Nanobody substitutions against a DUF2147 domain-containing protein

The starting design is a 125-residue nanobody that meets its target, a DUF2147 domain-containing protein from Bacteroidota, through all three binding loops (CDRs). All structures and binding effects here are a model's computed estimates, and none has been measured.

Target: MYKVLFSFLLMLVSMAGFSQNTKDPIIGKWTDDAQDRTIEFVAQGDHFNAVILKAKDGSLVGKTQISGLQKNGSDAYKNGTIYVIKQGKTASCTAKINGNNQLVITGKMGFFSKSQTWTRTK

Starting design: EVQLVESGGGLVQPGGSLRLSCAASGVTFTILGMGWFRQAPGKGREFVATHGNIGGIWRTNYADSVKGRFTISRDNAGNSVYLQMNSLRAEDTAVYYCLFVLDDPSDFDGVYEYWGQGTQVTVSS

Backbone model:
Amino acid sequence: MYKVLFSFLLMLVSMAGFSQNTKDPIIGKWTDDAQDRTIEFVAQGDHFNAVILKAKDGSLVGKTQISGLQKNGSDAYKNGTIYVIKQGKTASCTAKINGNNQLVITGKMGFFSKSQTWTRTK
Amino acid sequence: EVQLVESGGGLVQPGGSLRLSCAASGVTFTILGMGWFRQAPGKGREFVATHGNIGGIWRTNYADSVKGRFTISRDNAGNSVYLQMNSLRAEDTAVYYCLFVLDDPSDFDGVYEYWGQGTQVTVSS
């Protein structure tokens, strides 16, 4: 009786752990080598945020680069915010994953946009 | 080092035309967009016309008050933006400012706005 209960409890913990650790493809570290910048996407509720892990300006490390990004299909994301930290400004943000290892982030500020391509890193 | 030189303002009668020019010098970065804004006495600065690169496609927008009368354009080589103003009205009287938005490709956060000093347009009978 107790052995069966422990087995069911362990199975529930495993399923809960699997559910908590099932990752959206955007989660993880992404680098832009030309900018010497690395960001890490993490889940925050049903949204995704990116924190700066590496930058030419070391004072940026630990700051939020992107917040509030939402899933928009299997490989696309919408409604995020990019923080243009040095200028104290924000831009709206979309993103798209191409293949397994390329992330295209597009920021729009007013009447113009800028796209940047990031590569997955470990 | 980026400098904007505005010209073409002046005094004109209602129904007349003016062409504003804005030349940017010292530009070594990519241009993301250009625009014209205006400020009438006692009012805030308002949007007139913009021309910006969104996703590789250049899009033009006009304030409703100027649609069909004003045309924004740029030269192909460069660093000049124009505002052709036709059928001018008294309410078009303002200081007109050009805007350039430049991207520094070496800096993720390096998107910069440059504003002209302004040129006066006066529409008076």

Numbering is sequential along each chain, not by an antibody scheme. Residues from all three CDRs gather around the target's Phe111 and Phe112, while CDR2 hydrogen-bonds to target Ser113. CDR3 also lays its Phe108 against the target's strands and forms salt bridges with target Arg37, Lys86, Lys89 and Lys114.

1. What does G52Y do in CDR2? It is predicted to be damaging. Gly52 only grazes target Phe111, whereas tyrosine packs against target Phe112. The ring seems to displace its neighbours, since binder Leu32 and Ile54 lose aromatic contacts and binder Asn53 loses its backbone bond to target Ser113. The starting design remains the running best.

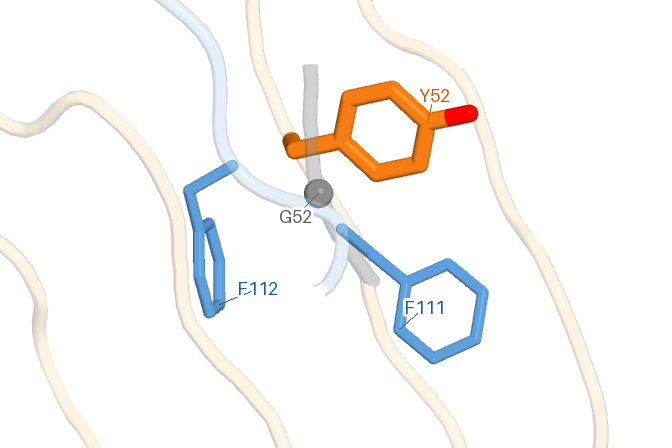
G52Y beside target Phe111 and Phe112, with the old side chain gray, the new one orange and target residues blue. The close-ups each come from a single predicted structure, whose polar contacts are dashed; the discussion ignores those that don't recur across predictions.

2. How does I54V fare in the same loop? The substitution is predicted to be tolerated, with no gain, and is not kept. Isoleucine touches target Phe111 and Phe112, while the shorter valine reaches only Phe112. This position's contact with Phe111 appears dispensable.

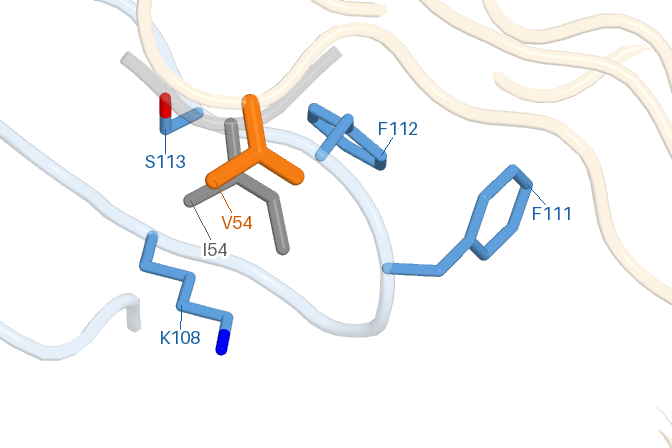
I54V with target Lys108, Phe111, Phe112 and Ser113.

3. What follows from G55R, one residue along? The predicted effect is neutral, so Gly55 stays. Arginine preserves the backbone hydrogen bond to target Ser113, adds a bond to target Thr94 and rests against target Thr106. There seems to be room for a long side chain, but little reward.

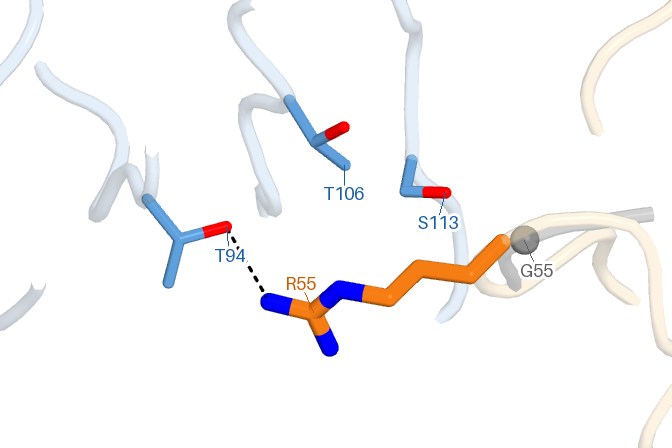
G55R with target Thr94, Thr106 and Ser113.

4. How does D109Q affect CDR3? It is predicted to be advantageous and becomes the running best. Aspartate pairs with target Arg37 and touches Lys86. Glutamine instead packs against target Ile82 and Lys114 and hydrogen-bonds to Gln116 and the Lys114 backbone. Binder Gly110 gains a backbone bond to Lys114 too, while binder Asp107 loses its salt bridge to target Lys86. A neutral amide, able to donate and accept hydrogen bonds, probably seats the loop better against this strand.

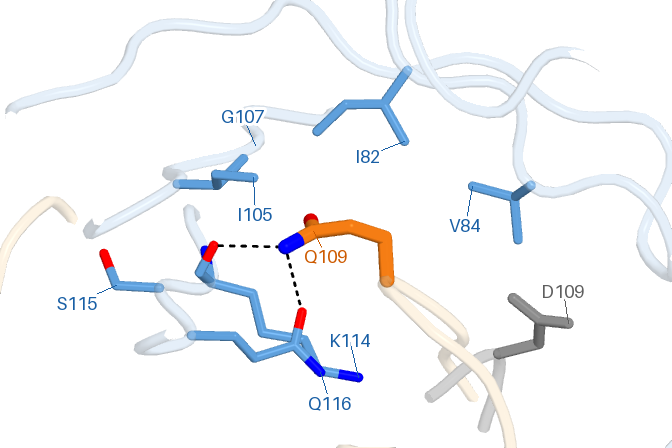
D109Q, with the old binder laid onto the new pose, near target Ile82, Lys114 and Gln116.

5. With Gln109 in place, what does D107E do? This design is predicted to be advantageous, making D109Q/D107E the running best. In the repositioned loop, Asp107 has a salt bridge to target Arg37 and a backbone bond to Gln35. Glutamate exchanges these for packing against target Val84 and Lys86. The charge is unchanged, so the benefit plausibly comes from the extra methylene's reach.

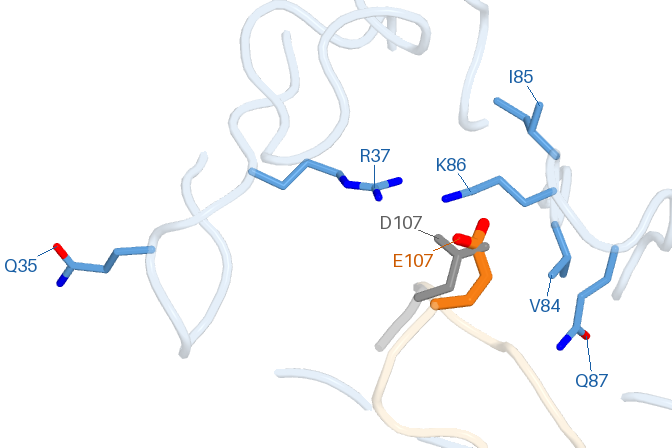
D107E with target Gln35, Arg37, Val84 and Lys86.

6. What happens with N53E in CDR2? The prediction is a damaging one, and Asn53 stays. Both residues make the same backbone-to-backbone hydrogen bond with target Ser113, so the contacts do not explain the loss.

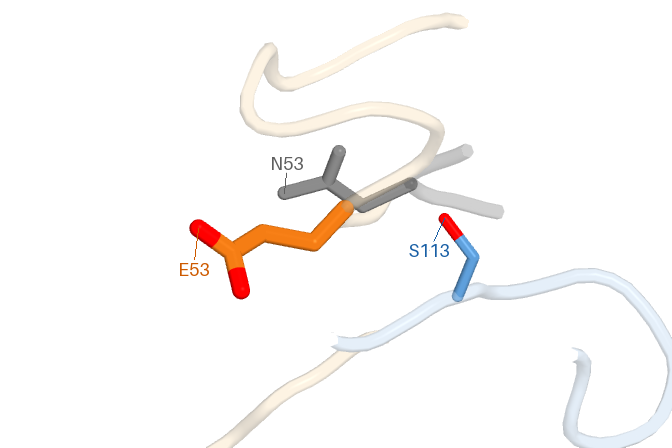
N53E beside target Ser113.

7. How does CDR3 respond to G110R? The substitution is predicted to be severely damaging and is dropped. The backbone bond to target Lys114 survives, but binder Asp104 loses its hydrogen bond to target Gln87, Glu107 leaves target Lys86, and Gln109 loses its bond to target Gln116. A bulky side chain probably forces the loop to rearrange.

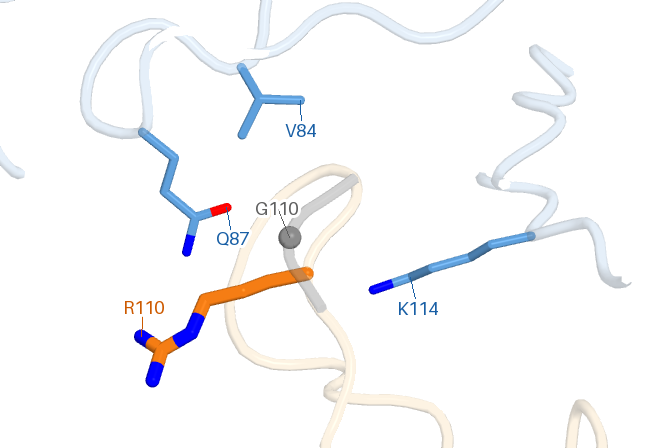
G110R with target Val84, Gln87 and Lys114.

8. What about G55P in CDR2? It is predicted to be highly damaging, so glycine remains. Proline loses the backbone bond to target Ser113 and makes no lasting contact, while binder Ile54 slips off target Phe111. Since arginine fits here, the likely problem is proline's constrained backbone and missing amide hydrogen.

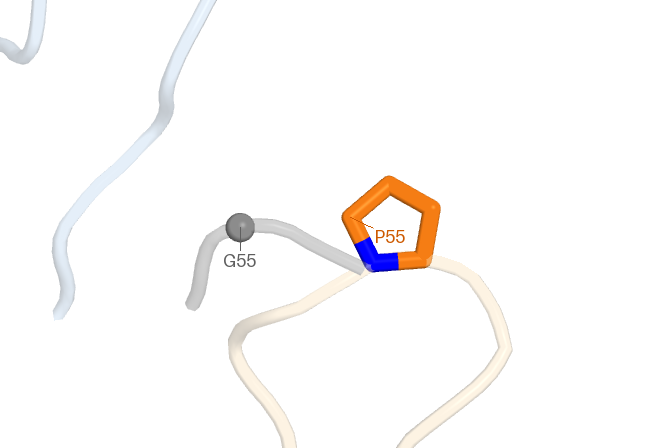
G55P, with the old binder laid onto the new pose and no target residue near enough to show.

9. What does E113D change at the end of CDR3? It is predicted to be tolerated, leaving the running best as it is. Glu113 now only brushes target Lys89, whereas aspartate forms a salt bridge with it. Such a pair may add little because water already solvates both charges well.

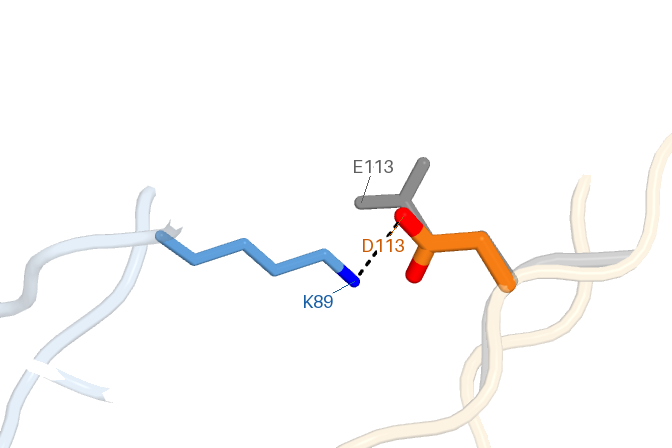
E113D beside target Lys89.

10. How does G110T compare with the running best? It is predicted to be damaging and is set aside. Threonine keeps the backbone bond to target Lys114, but binder Asp104 and Val111 lose their bonds to target Gln87, and Glu107 again leaves target Lys86. Even a modest side chain seems to disturb the loop.

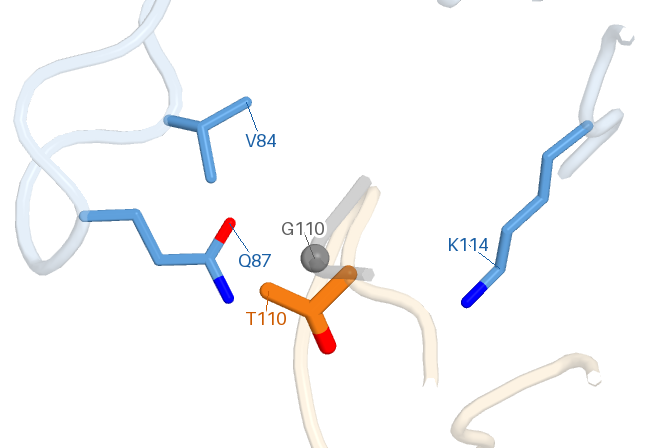
G110T with target Val84, Gln87 and Lys114.

11. What comes of I54Y in CDR2? The predicted result is neutral, and isoleucine stays. Tyrosine retains the packing on target Phe111 and Phe112, hydrogen-bonds to their backbone and reaches target Lys108. The added contacts may merely offset the cost of immobilising a larger, polar side chain.

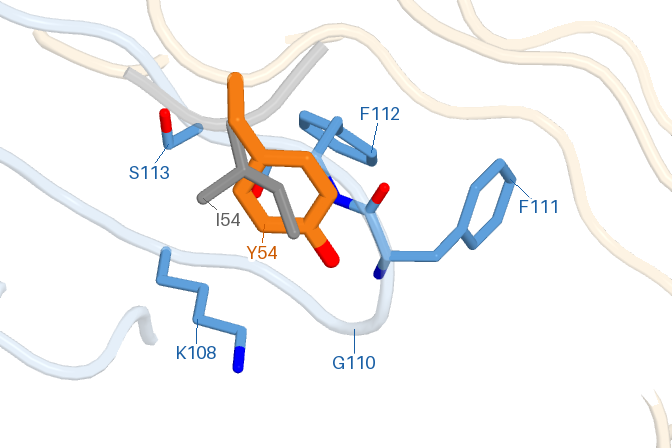
I54Y with target Lys108, Phe111 and Phe112.

12. What is the effect of V101S in CDR3? A damaging effect is predicted, so valine is retained. Serine still touches target Phe112, but binder Leu32 loses that ring and Ile54 loses both Phe111 and Phe112. Valine's nonpolar branch probably helps organise the pocket around them in a way that a small hydroxyl cannot.

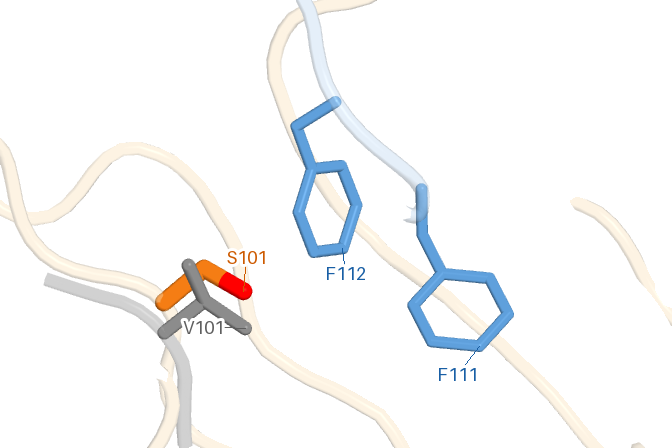
V101S with target Phe111 and Phe112.

13. Where does F108S leave the design? This CDR3 substitution is predicted to be severely damaging and is not kept. Phenylalanine packs against target Gln65, Ile82, Gln116 and Trp118. Serine offers only a hydrogen bond to Gln116 and a backbone bond to target Gln35, which apparently cannot replace the burial of a large ring.

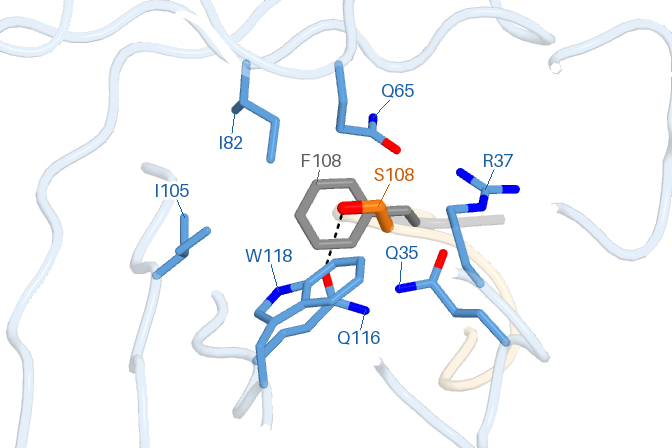
F108S with target Gln35, Gln65, Ile82, Gln116 and Trp118.

14. What does F29S do in CDR1? It is predicted to be tolerated but brings no benefit, so Phe29 stays. Neither residue holds a lasting contact with the target, which likely explains the indifference.

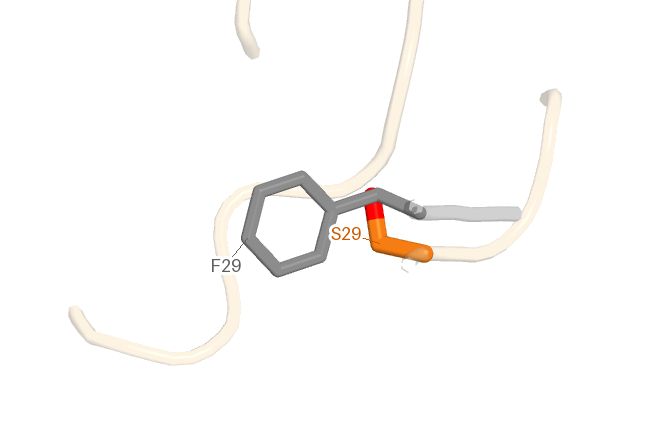
F29S, with no target residue close enough to appear.

15. How does G110P fare in CDR3? Heavily damaging is the prediction, and the running best stands. Proline loses the backbone bond to target Lys114, and binder Asp104 and Gln109 lose their bonds to target Gln87 and Gln116. Together with arginine and threonine, this suggests that the position needs glycine's small size or backbone freedom.

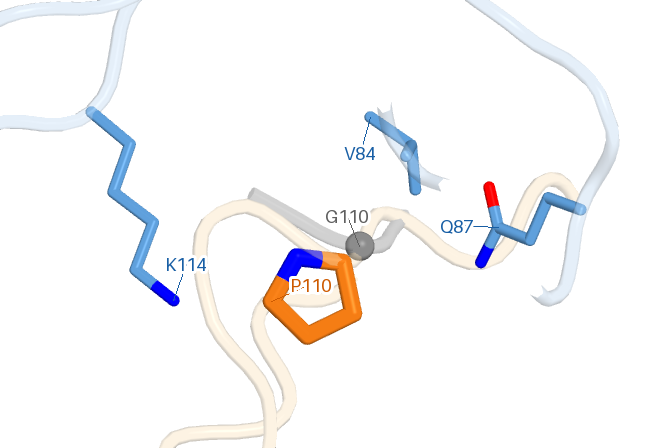
G110P with target Val84, Gln87 and Lys114.

16. What results from G33W in CDR1? The substitution is predicted to be very damaging and is discarded. Glycine just skims target Phe111, while tryptophan packs on target Phe112. As with G52Y, binder Leu32 and Ile54 lose aromatic contacts and Asn53 loses its bond to target Ser113. The glycine probably leaves space that the target's rings need.

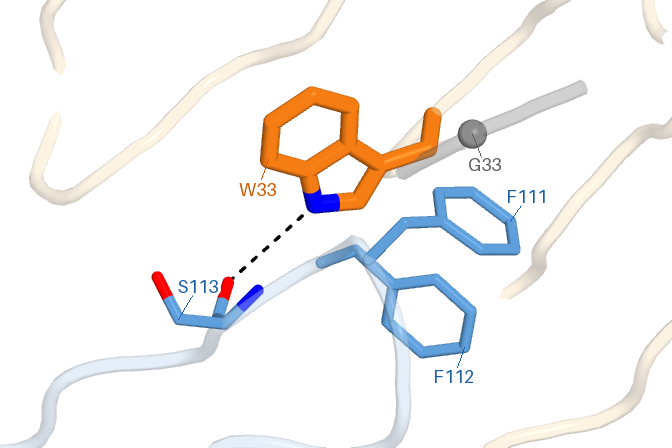
G33W with target Phe111, Phe112 and Ser113.

17. What does I54E bring to CDR2? It is predicted to be tolerated, without displacing the running best. Glutamate packs on target Phe111 and Phe112 as isoleucine does and adds a salt bridge to target Lys108. With valine and tyrosine also neutral, this looks like a permissive position at the interface's edge.

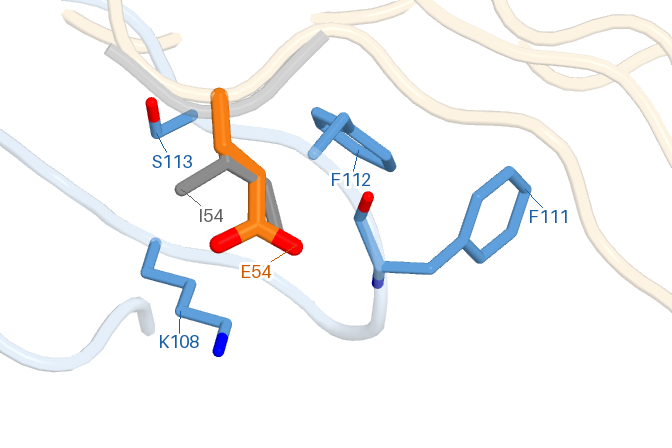
I54E with target Lys108, Phe111 and Phe112.

18. And what of Q109F in CDR3? It is predicted to be damaging, so glutamine stays. Phenylalanine spreads over target Ile82, Ile105, Gly107 and Lys114 through Gln116, but cannot reproduce glutamine's hydrogen bonds to Gln116 and the Lys114 backbone. Those bonds appear to be worth more than the broader packing.

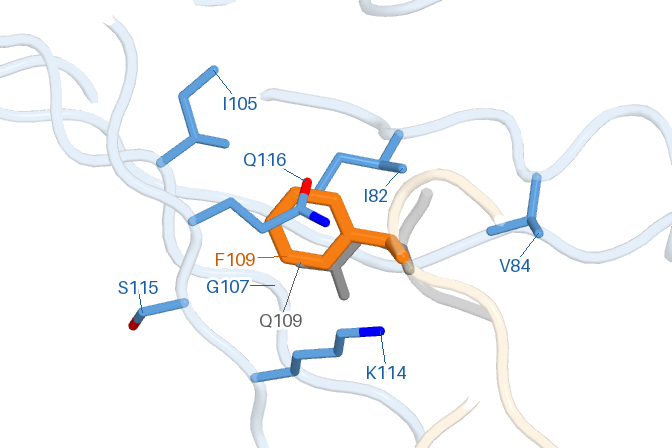
Q109F with target Ile82, Ile105, Gly107, Lys114, Ser115 and Gln116.

The best design overall is D109Q/D107E, which is predicted to bind far better than the start and has a confidently modelled interface.

Final design: EVQLVESGGGLVQPGGSLRLSCAASGVTFTILGMGWFRQAPGKGREFVATHGNIGGIWRTNYADSVKGRFTISRDNAGNSVYLQMNSLRAEDTAVYYCLFVLDDPSEFQGVYEYWGQGTQVTVSS

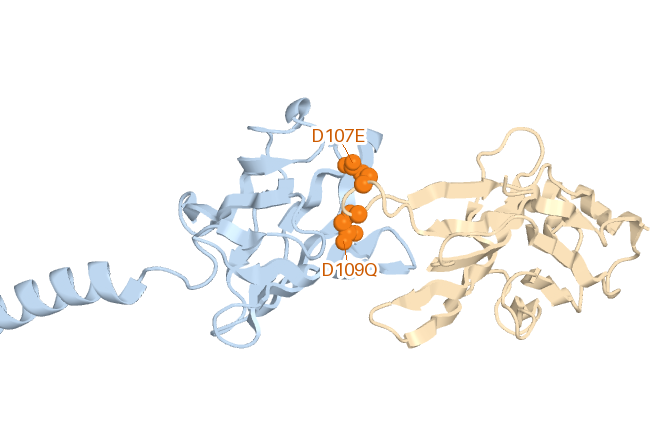
The whole final complex, with the target pale blue, the binder pale orange and the side chains that differ from the start as orange spheres.

The predictions favor a binder that grips two patches on this target. On the strands around target Ile82, Gln116 and Trp118, they favor a large ring at binder position 108, a neutral hydrogen-bonding amide at 109 and glycine at 110, with the longer glutamate at 107 reaching target Val84 and Lys86. Around target Phe111 and Phe112, they favor nonpolar Val101, room left by Gly33 and Gly52, and a CDR2 backbone that bonds to target Ser113, with Asn53 retained.

Binder positions 29, 54 and 113 accept the alternatives tried, as does 55 with arginine, but their added contacts bring no predicted gain. The changes to avoid are bulk at 33, 52 or 110, proline at 55 or 110, serine at 101 or 108, glutamate at 53 and phenylalanine at 109.